The target was ThiS, a small sulfur carrier protein of thiamine biosynthesis, from a Gammaproteobacteria bacterium.

Target sequence: MLGSSPIKIFINGDLKKFPQETNIVSVLESLNISSKHIAIEINESLVFRSYWEETHLKDGDKVEIVKAIGGG

Starting antibody Fv: VH: EVQLVESGGGVVQPGRSLRLSCAASGFTFSDYLMHWVRQAPGKGLEWVAVIGSSGTAKYYADSVKGRFTISRDNSKSTLYLQMNNLRAEDTAVYYCARDKFLAGGPEPPNSPAFAYWGQGTLVTVSS VL: QSVLTQPPSVSAAPGQKVTISCSGSSSNIGRVSVSWYQQLPGTAPKLLIYDNNKRPSGIPDRFSGSKSGTSATLGITGLQTGDEADYYCGTGDVFDPIFVFGGGTKLTVL

Backbone model:
């Protein structure tokens, strides 16, 4: 329903605010980041790509968006 | 008790279509990713497809891309696999499998693991 | 053509120990958790190990899992004739939204 305070999360070290119930897909769309050839870690744990839609972020999460750089 | 029951298997000719269903009970279906896994007679397991909990994200093994469509109806707690343009190599037992980890846990899952499986439904593609 | 390579078969006597290997790559086993499955003849697969080394409730501690580099290992001690089955490793990939099983290992208890 109407959310409480926005959550504050770190994206590659930069603090950003998002609504409650934000998922990884919403973060990528909000930041205009292509989902191709990237991996995502939350709090140093890889999040399997098929889980992005149902992985909801919480206040204080540390998100790393990692790009594949050629033959990786 | 978690239960997964596949249905819709049978004998079909090459080039035809078939739709499999997997009825789920004993858990909140809409909280879980669901998978199809198949096993040709005398062969190993082959992962086929996954669908996200909302039904939006869908991913397929290369062997079935463009021919198979995974879908779900969360109001009916049912998973589907639409199989078009069937080939002899699609002959297999098809299992519905529930991903072990779900949204709402304390940590995002790292990789799928399948703690619950149906008993499978046999699809035979032959003339 | 499994990207995860397992030996086709292993065997040992009752009471002994076996290990079953699963070799992959840096983008799968190297970074993604491994699960292991037992398939008894004529049955659906059963989860033995998840998150590399964790056992679901009901799996005895004589089944163990480990991972080093791009390889994972299932260990089975105190072999019983009821352990005769096919065993599969499985994992995802960091970049591709896929899951893959190894080719399977047939365990014979002699």
């Amino acid at each position: 329903m109407l959310g409480s305070s926005p959550i504050k999360i770190f994206i590659n070290g930069d603090l950003k605010k998002f609504p409650q119930e934000t998922n990884i897909v919403s973060v990528l769309e909000s930041l205009n980041i292509s989902s191709k050839h990237i991996a995502i870690e939350i709090n140093e744990s890889l999040v399997f790509r098929s889980y992005w839609e149902e992985t909801h972020l919480k206040d204080g999460d540390k998100v790393e968006i990692v790009k594949a750089i050629g033959g990786g | 008790e978690v239960q997964l029951v596949e249905s819709g298997g049978g004998v079909v000719q090459p080039g035809r279509s078939l739709r499999l269903s997997c009825a789920a009970s004993g858990f909140t279906f809409s909280d879980y990713l669901m998978h199809w896994v198949r096993q040709a007679p005398g062969k190993g397991l082959e992962w086929v497809a996954v669908i996200g909990s909302s039904g939006t994200a869908k991913y397929y093994a290369d062997s079935v891309k463009g021919r198979f469509t995974i879908s779900r109806d969360n109001s009916k707690s049912t998973l589907y696999l639409q199989m078009n343009n069937l080939r002899a190599e699609d002959t297999a037992v098809y299992y519905c499998a529930r991903d072990k980890f779900l949204a709402g846990g304390p940590e995002p899952p790292n990789s799928p693991a399948f703690a619950y499986w149906g008993q499978g439904t046999l699809v035979t593609v032959s003339s | 053509q499994s990207v995860l390579t397992q030996p086709p078969s292993v065997s040992a006597a009752p009471g002994q120990k076996v290990t079953i290997s699963c070799s992959g790559s840096s983008s799968n086993i190297g970074r993604v958790s491994v699960s292991w499955y037992q398939q008894l003849p004529g049955t659906a697969p059963k989860l033995l190990i998840y998150d590399n080394n964790k056992r679901p409730s009901g799996i005895p501690d004589r089944f163990s899992g480990s991972k080093s580099g791009t390889s994972a290992t299932l260990g089975i001690t105190g072999l019983q004739t009821g352990d005769e089955a096919d065993y599969y490793c499985g994992t995802g990939d960091v970049f591709d939204p896929i899951f893959v099983f190894g080719g399977g290992t047939k365990l014979t208890v002699l």

The site comprised a helical stretch from Arg49 to Glu54, its flanking loops, and nearby strands bearing Ala39 and Glu41. Target residues carry no prefix here, while H: and L: mark the binder's heavy and light chains, each numbered sequentially. All structures and binding outcomes were computed predictions, not measurements. Each variant was made from the best design so far, called the template.

## Variant 1: H:A57S and H:Y59F

In CDR-H2, H:Ala57 grazed Glu53 and H:Tyr59 rested against Ser50. The variant was predicted to engage the target far more strongly than the starting design did, and became the template. H:Ser57 made hydrogen bonds to Glu53, one involving backbone, while H:Phe59 covered both Arg49 and Ser50. A hydroxyl suits a carboxylate partner, though either swap could have driven the gain.

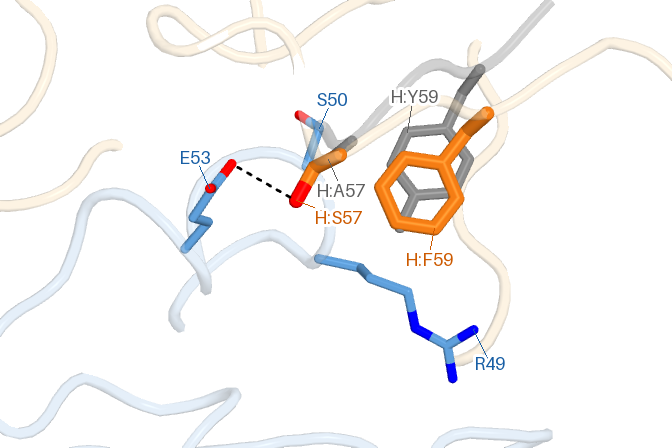
H:Y59F and H:A57S beside Arg49, Ser50 and Glu53, with old side chains gray, new ones orange and target residues blue. In every panel, a dashed line is a polar contact in that particular model; a bond that most other predictions lack is treated as absent in the text.

## Variant 2: H:S57G and H:P109G

H:Ser57 hydrogen-bonded to Glu53, while H:Pro109 in CDR-H3 lay against Tyr51 and shared a backbone hydrogen bond with Phe48. What followed the swaps was a severe impairment of predicted binding. No reliable complex emerged. Glycine removed a hydroxyl and a rigid ring, plausibly costing both hydrogen bonding and loop order.

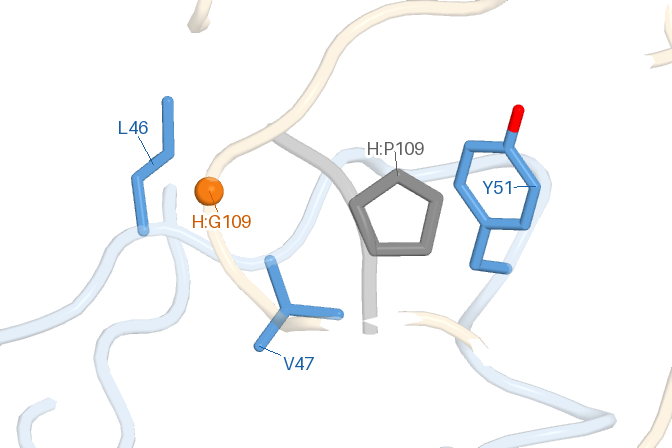
H:P109G, laid onto the template's pose, with Leu46, Val47 and Tyr51.

## Variant 3: H:G52K and H:S111N

H:Gly52 in CDR-H2 just reached Glu54, and H:Ser111 in CDR-H3 brushed Phe48 and Tyr51. The swaps were predicted to strongly disfavor complex formation. The binder could not be placed with confidence. Lysine might have complemented the nearby glutamates, but perhaps neither position had room for more bulk.

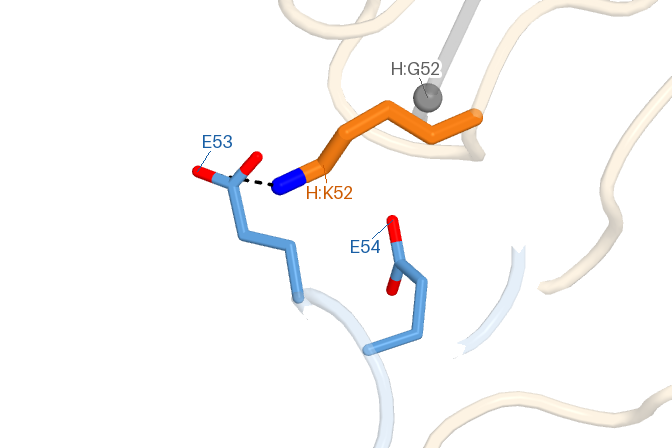
H:G52K near Glu53 and Glu54.

## Variant 4: H:L33G and L:D96E

H:Leu33 in CDR-H1 contacted Ser50, Tyr51 and Glu54, while L:Asp96 in CDR-L3 skimmed His37 and Phe48. With these swaps, the binder was expected to bind much as before, so the template stayed. H:Gly33 made no lasting contact, and H:Pro112 left Tyr51. However, the longer L:Glu96 hydrogen-bonded to His37 and L:Phe95 reached Val66, possibly offsetting those losses.

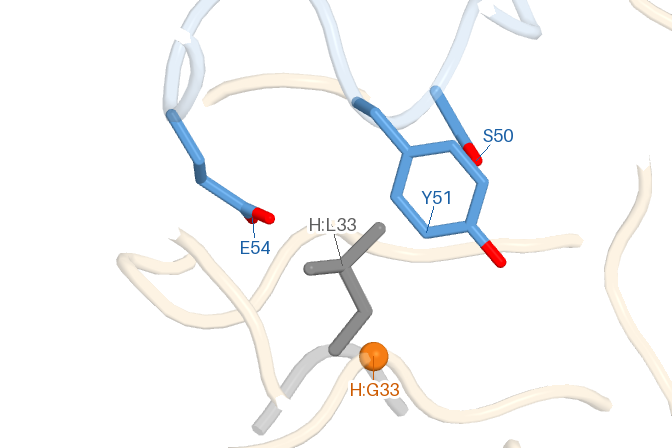
H:L33G with Ser50, Tyr51 and Glu54.

## Variant 5: H:P108V and L:V94I

H:Pro108 in CDR-H3 sat against Val47 and Thr55, and L:Val94 in CDR-L3 against Leu46. The computed verdict was no real gain or loss, and neither swap was kept. H:Val108 held only Val47, whereas L:Ile94 added Ala39, suggesting an even trade in packing.

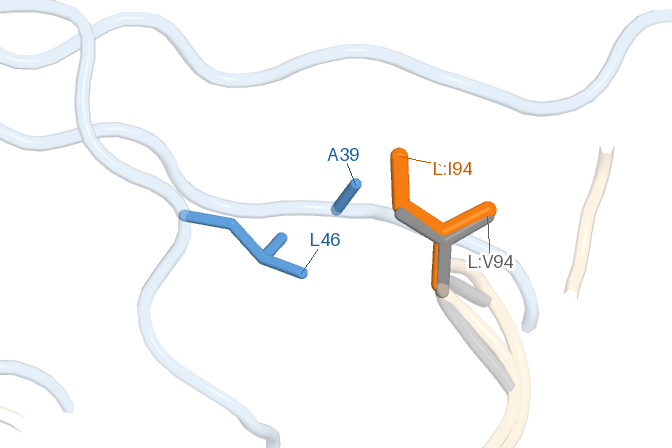
L:V94I beside Ala39 and Leu46.

## Variant 6: H:S54T and H:D99N

H:Ser54 in CDR-H2 hydrogen-bonded to Glu53, and H:Asp99 in CDR-H3 both touched and hydrogen-bonded to Tyr51. The mutant was expected to bind far less avidly than the template. It gave no dependable structure. An amide accepts hydrogen bonds less strongly than a carboxylate, and threonine's methyl might have crowded the loop, so either modest swap could have been responsible.

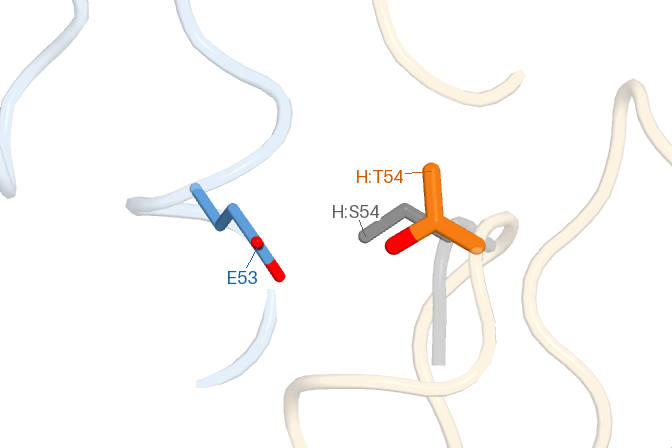
H:S54T next to Glu53.

## Variant 7: H:F59P and H:G104Q

H:Phe59 lay across Arg49 and Ser50, while H:Gly104 in CDR-H3 scarcely met Glu54. In the model, this variant engaged the target far less strongly than the template did. Its placement was uncertain. Proline removed an aromatic surface and a backbone NH, which may have disturbed CDR-H2, although the glutamine could also have contributed.

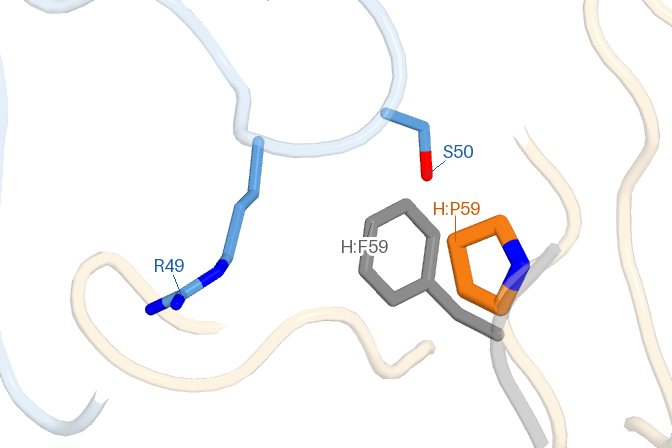
H:F59P with Arg49 and Ser50.

## Variant 8: H:G52E and L:P97L

H:Gly52 lightly touched Glu54, and L:Pro97 in CDR-L3 leaned on Arg49. The predicted consequence for binding was a large impairment. No trustworthy complex was obtained. Glutamate could have repelled Glu53 and Glu54, but variants with either charge at H:52 had now fared badly, hinting at limited space. Losing the proline may also have loosened CDR-L3.

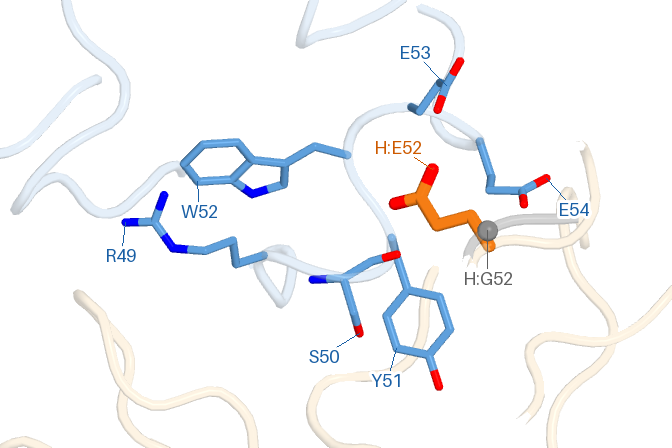
H:G52E beside the target stretch from Arg49 to Glu54.

## Variant 9: H:L33K and L:R31K

H:Leu33 nestled against Ser50, Tyr51 and Glu54, and L:Arg31 in CDR-L1 formed a salt bridge with Glu41. As modelled, the pair heavily disfavored complex formation. The binding geometry was left unresolved. Burying a charge at H:33 may have been costly, and lysine at L:31 may not have matched arginine's reach.

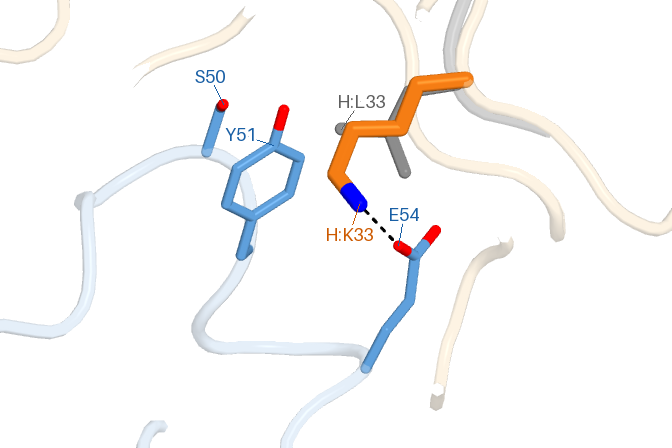
H:L33K near Ser50, Tyr51 and Glu54.

## Variant 10: H:P109R and L:V94L

H:Pro109 touched Tyr51 and bonded to the Phe48 backbone, while L:Val94 contacted Leu46. With both swaps, the binder was predicted to bind more avidly, and it became the template.

H:Arg109 preserved both interactions, so neither required proline. L:Leu94 added Ala39 and L:Phe95 gained Lys67, though H:Pro108 lost Val47 and H:Pro112 lost Tyr51. Fuller packing against the strands may have helped, but isoleucine had also reached Ala39 in variant 5 without a net gain.

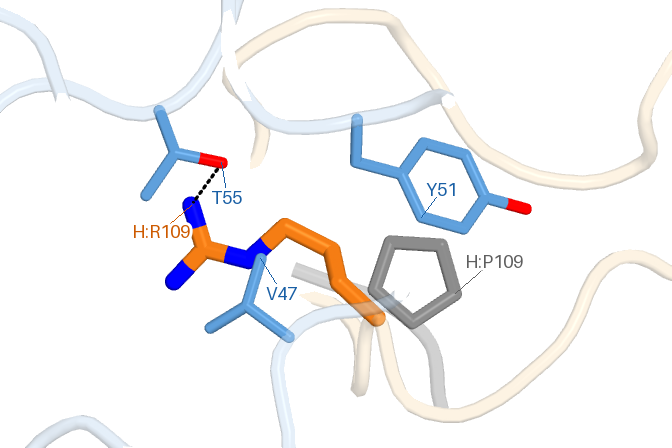
H:P109R with Val47, Tyr51 and Thr55.

## Variant 11: H:V50P and H:S53F

In CDR-H2, H:Val50 contacted target Ser50, and H:Ser53 sat against Glu54 and hydrogen-bonded to it. This variant was one to drop, with much worse predicted binding.

H:Pro50 only grazed Ser50. H:Phe53 kept the packing and backbone bond to Glu54 but lost the other hydrogen bond, and H:Leu33 left Glu54. H:Ser54 and H:Ser57 lost hydrogen bonds to Glu53. New contacts, including H:Thr56 with Glu53 and H:Phe101 with Tyr51, apparently could not make up for the disrupted polar network.

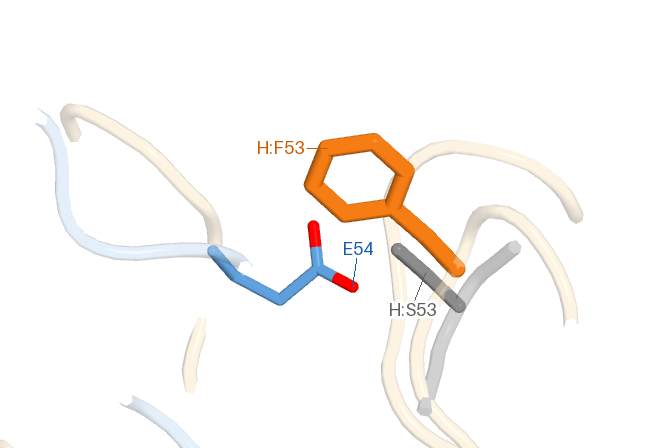
H:S53F beside Glu54.

## Variant 12: H:G104F and L:D93F

H:Gly104 made only glancing contact with Glu54, as did L:Asp93 in CDR-L3 with Phe48. The mutant was expected to bind more avidly than the template, and replaced it. H:Phe104 settled against Glu54 and His56, while L:Phe93 remained marginal to Phe48. The added aromatic packing in CDR-H3 offered a plausible explanation, although neither swap was tested alone.

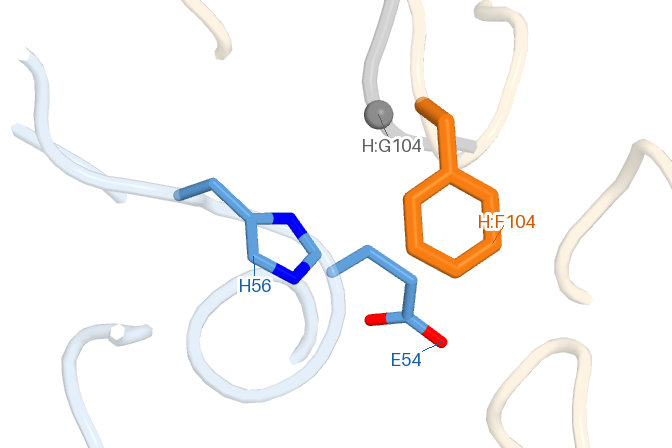
H:G104F with Glu54 and His56.

## Variant 13: H:L33F and H:N110Y

H:Leu33 met Ser50, Tyr51 and Glu54, and H:Asn110 in CDR-H3 rested on Leu46. The variant was computed to engage the target far less strongly than the template did.

H:Phe33 retained the same partners, but H:Tyr110 merely brushed Leu46, Phe48 and Tyr51. H:Ser54 shifted its hydrogen bonding from Glu53 to Glu54, and H:Thr56 picked up Glu53. H:Val50 lost Ser50 and H:Ala103 lost Glu54, suggesting that the larger rings disturbed the fit.

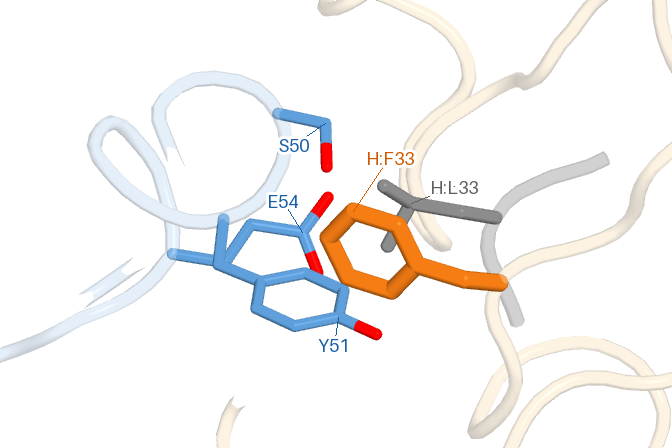
H:L33F beside Ser50, Tyr51 and Glu54.

## Variant 14: H:V50T and H:S53T

H:Val50 touched target Ser50, and H:Ser53 held Glu54 through packing and hydrogen bonds. What followed was an enhancement of predicted binding, and both swaps entered the template. H:Thr50 hardly reached Ser50, while H:Thr53 kept all the Glu54 interactions. Unlike phenylalanine, threonine preserved the hydroxyl, but the contacts did not explain the gain.

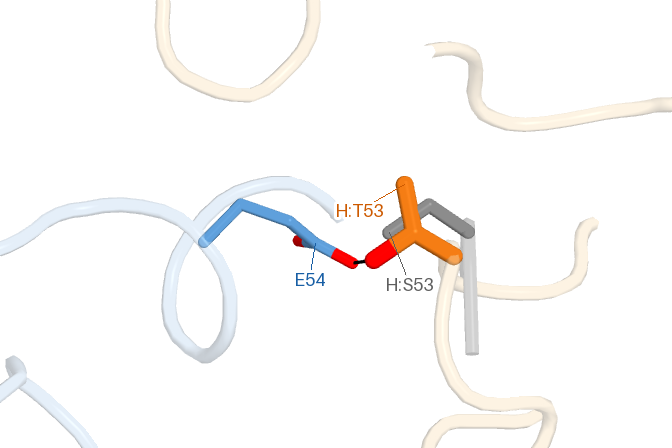
H:S53T next to Glu54.

## Variant 15: H:L33M and L:F93L

H:Leu33 lay against Ser50, Tyr51 and Glu54, and L:Phe93 skimmed Phe48. The swaps were predicted to disfavor complex formation and were not kept. Both new residues had the same contacts as the old ones, leaving the loss unexplained.

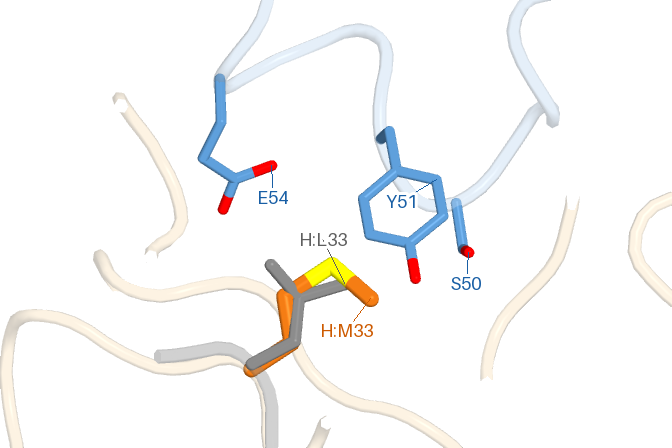
H:L33M with Ser50, Tyr51 and Glu54.

## Variant 16: H:A103Y and L:P97Y

H:Ala103 in CDR-H3 contacted Glu54, and L:Pro97 contacted Arg49. With the two tyrosines, the binder was expected to bind far less avidly, so the template stayed. Both kept their partners, L:Val32 reached Phe48, and L:Phe95 gained a backbone hydrogen bond to Arg49. Yet H:Phe104 lost Glu54 and His56, and H:Pro112 lost Tyr51, as though the extra bulk had displaced CDR-H3.

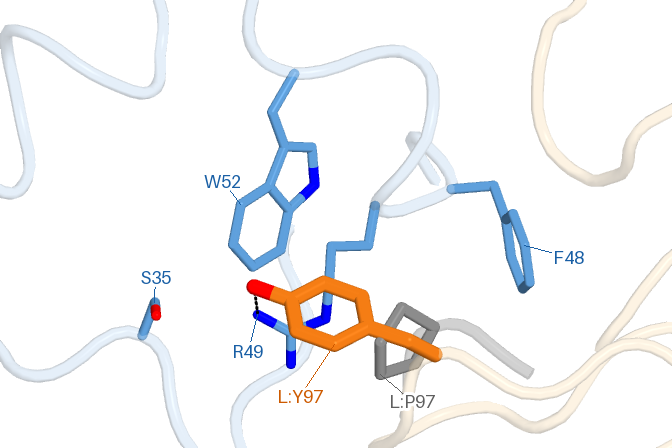
L:P97Y among Ser35, Phe48, Arg49 and Trp52.

## The resulting design and its lessons

Variant 14 was the best overall, with far better predicted binding than the start. It carried H:V50T, H:S53T, H:A57S, H:Y59F, H:G104F, H:P109R, L:D93F and L:V94L.

Final sequence: VH: EVQLVESGGGVVQPGRSLRLSCAASGFTFSDYLMHWVRQAPGKGLEWVATIGTSGTSKFYADSVKGRFTISRDNSKSTLYLQMNNLRAEDTAVYYCARDKFLAFGPEPRNSPAFAYWGQGTLVTVSS VL: QSVLTQPPSVSAAPGQKVTISCSGSSSNIGRVSVSWYQQLPGTAPKLLIYDNNKRPSGIPDRFSGSKSGTSATLGITGLQTGDEADYYCGTGFLFDPIFVFGGGTKLTVL

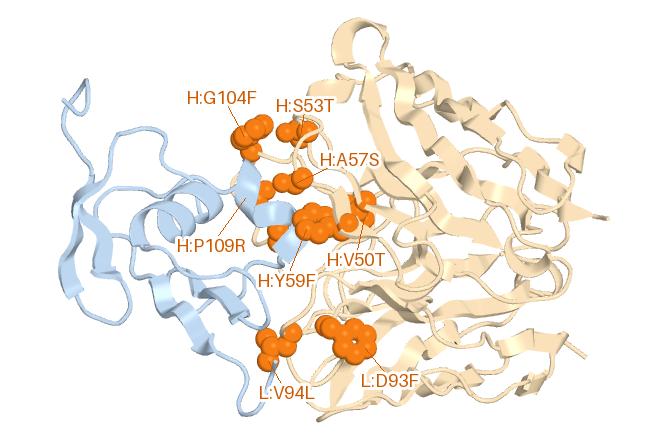
The whole final complex, with the target pale blue, the binder pale orange and side chains that differ from the start as orange spheres.

The predictions favored small hydroxyl side chains facing the acidic helix: H:Thr53 for Glu54, and H:Ser54 and H:Ser57 for Glu53. Around Tyr51 they favored H:Leu33, H:Pro112 and the H:Asp99 carboxylate, with H:Arg109 also bonding to the Phe48 backbone. Phenylalanine suited H:59, over Arg49 and Ser50, and H:104, over Glu54 and His56. Hydrophobic L:Leu94 and L:Phe95 covered the strands, while positive L:Arg31 paired with Glu41.

The predictions disfavored variants with long charged residues at H:52, new prolines in CDR-H2, replacements for L:Pro97, or aromatic rings at H:33, H:53, H:103 or H:110. Because every swap came paired with another, these remained cautions rather than verdicts on single residues.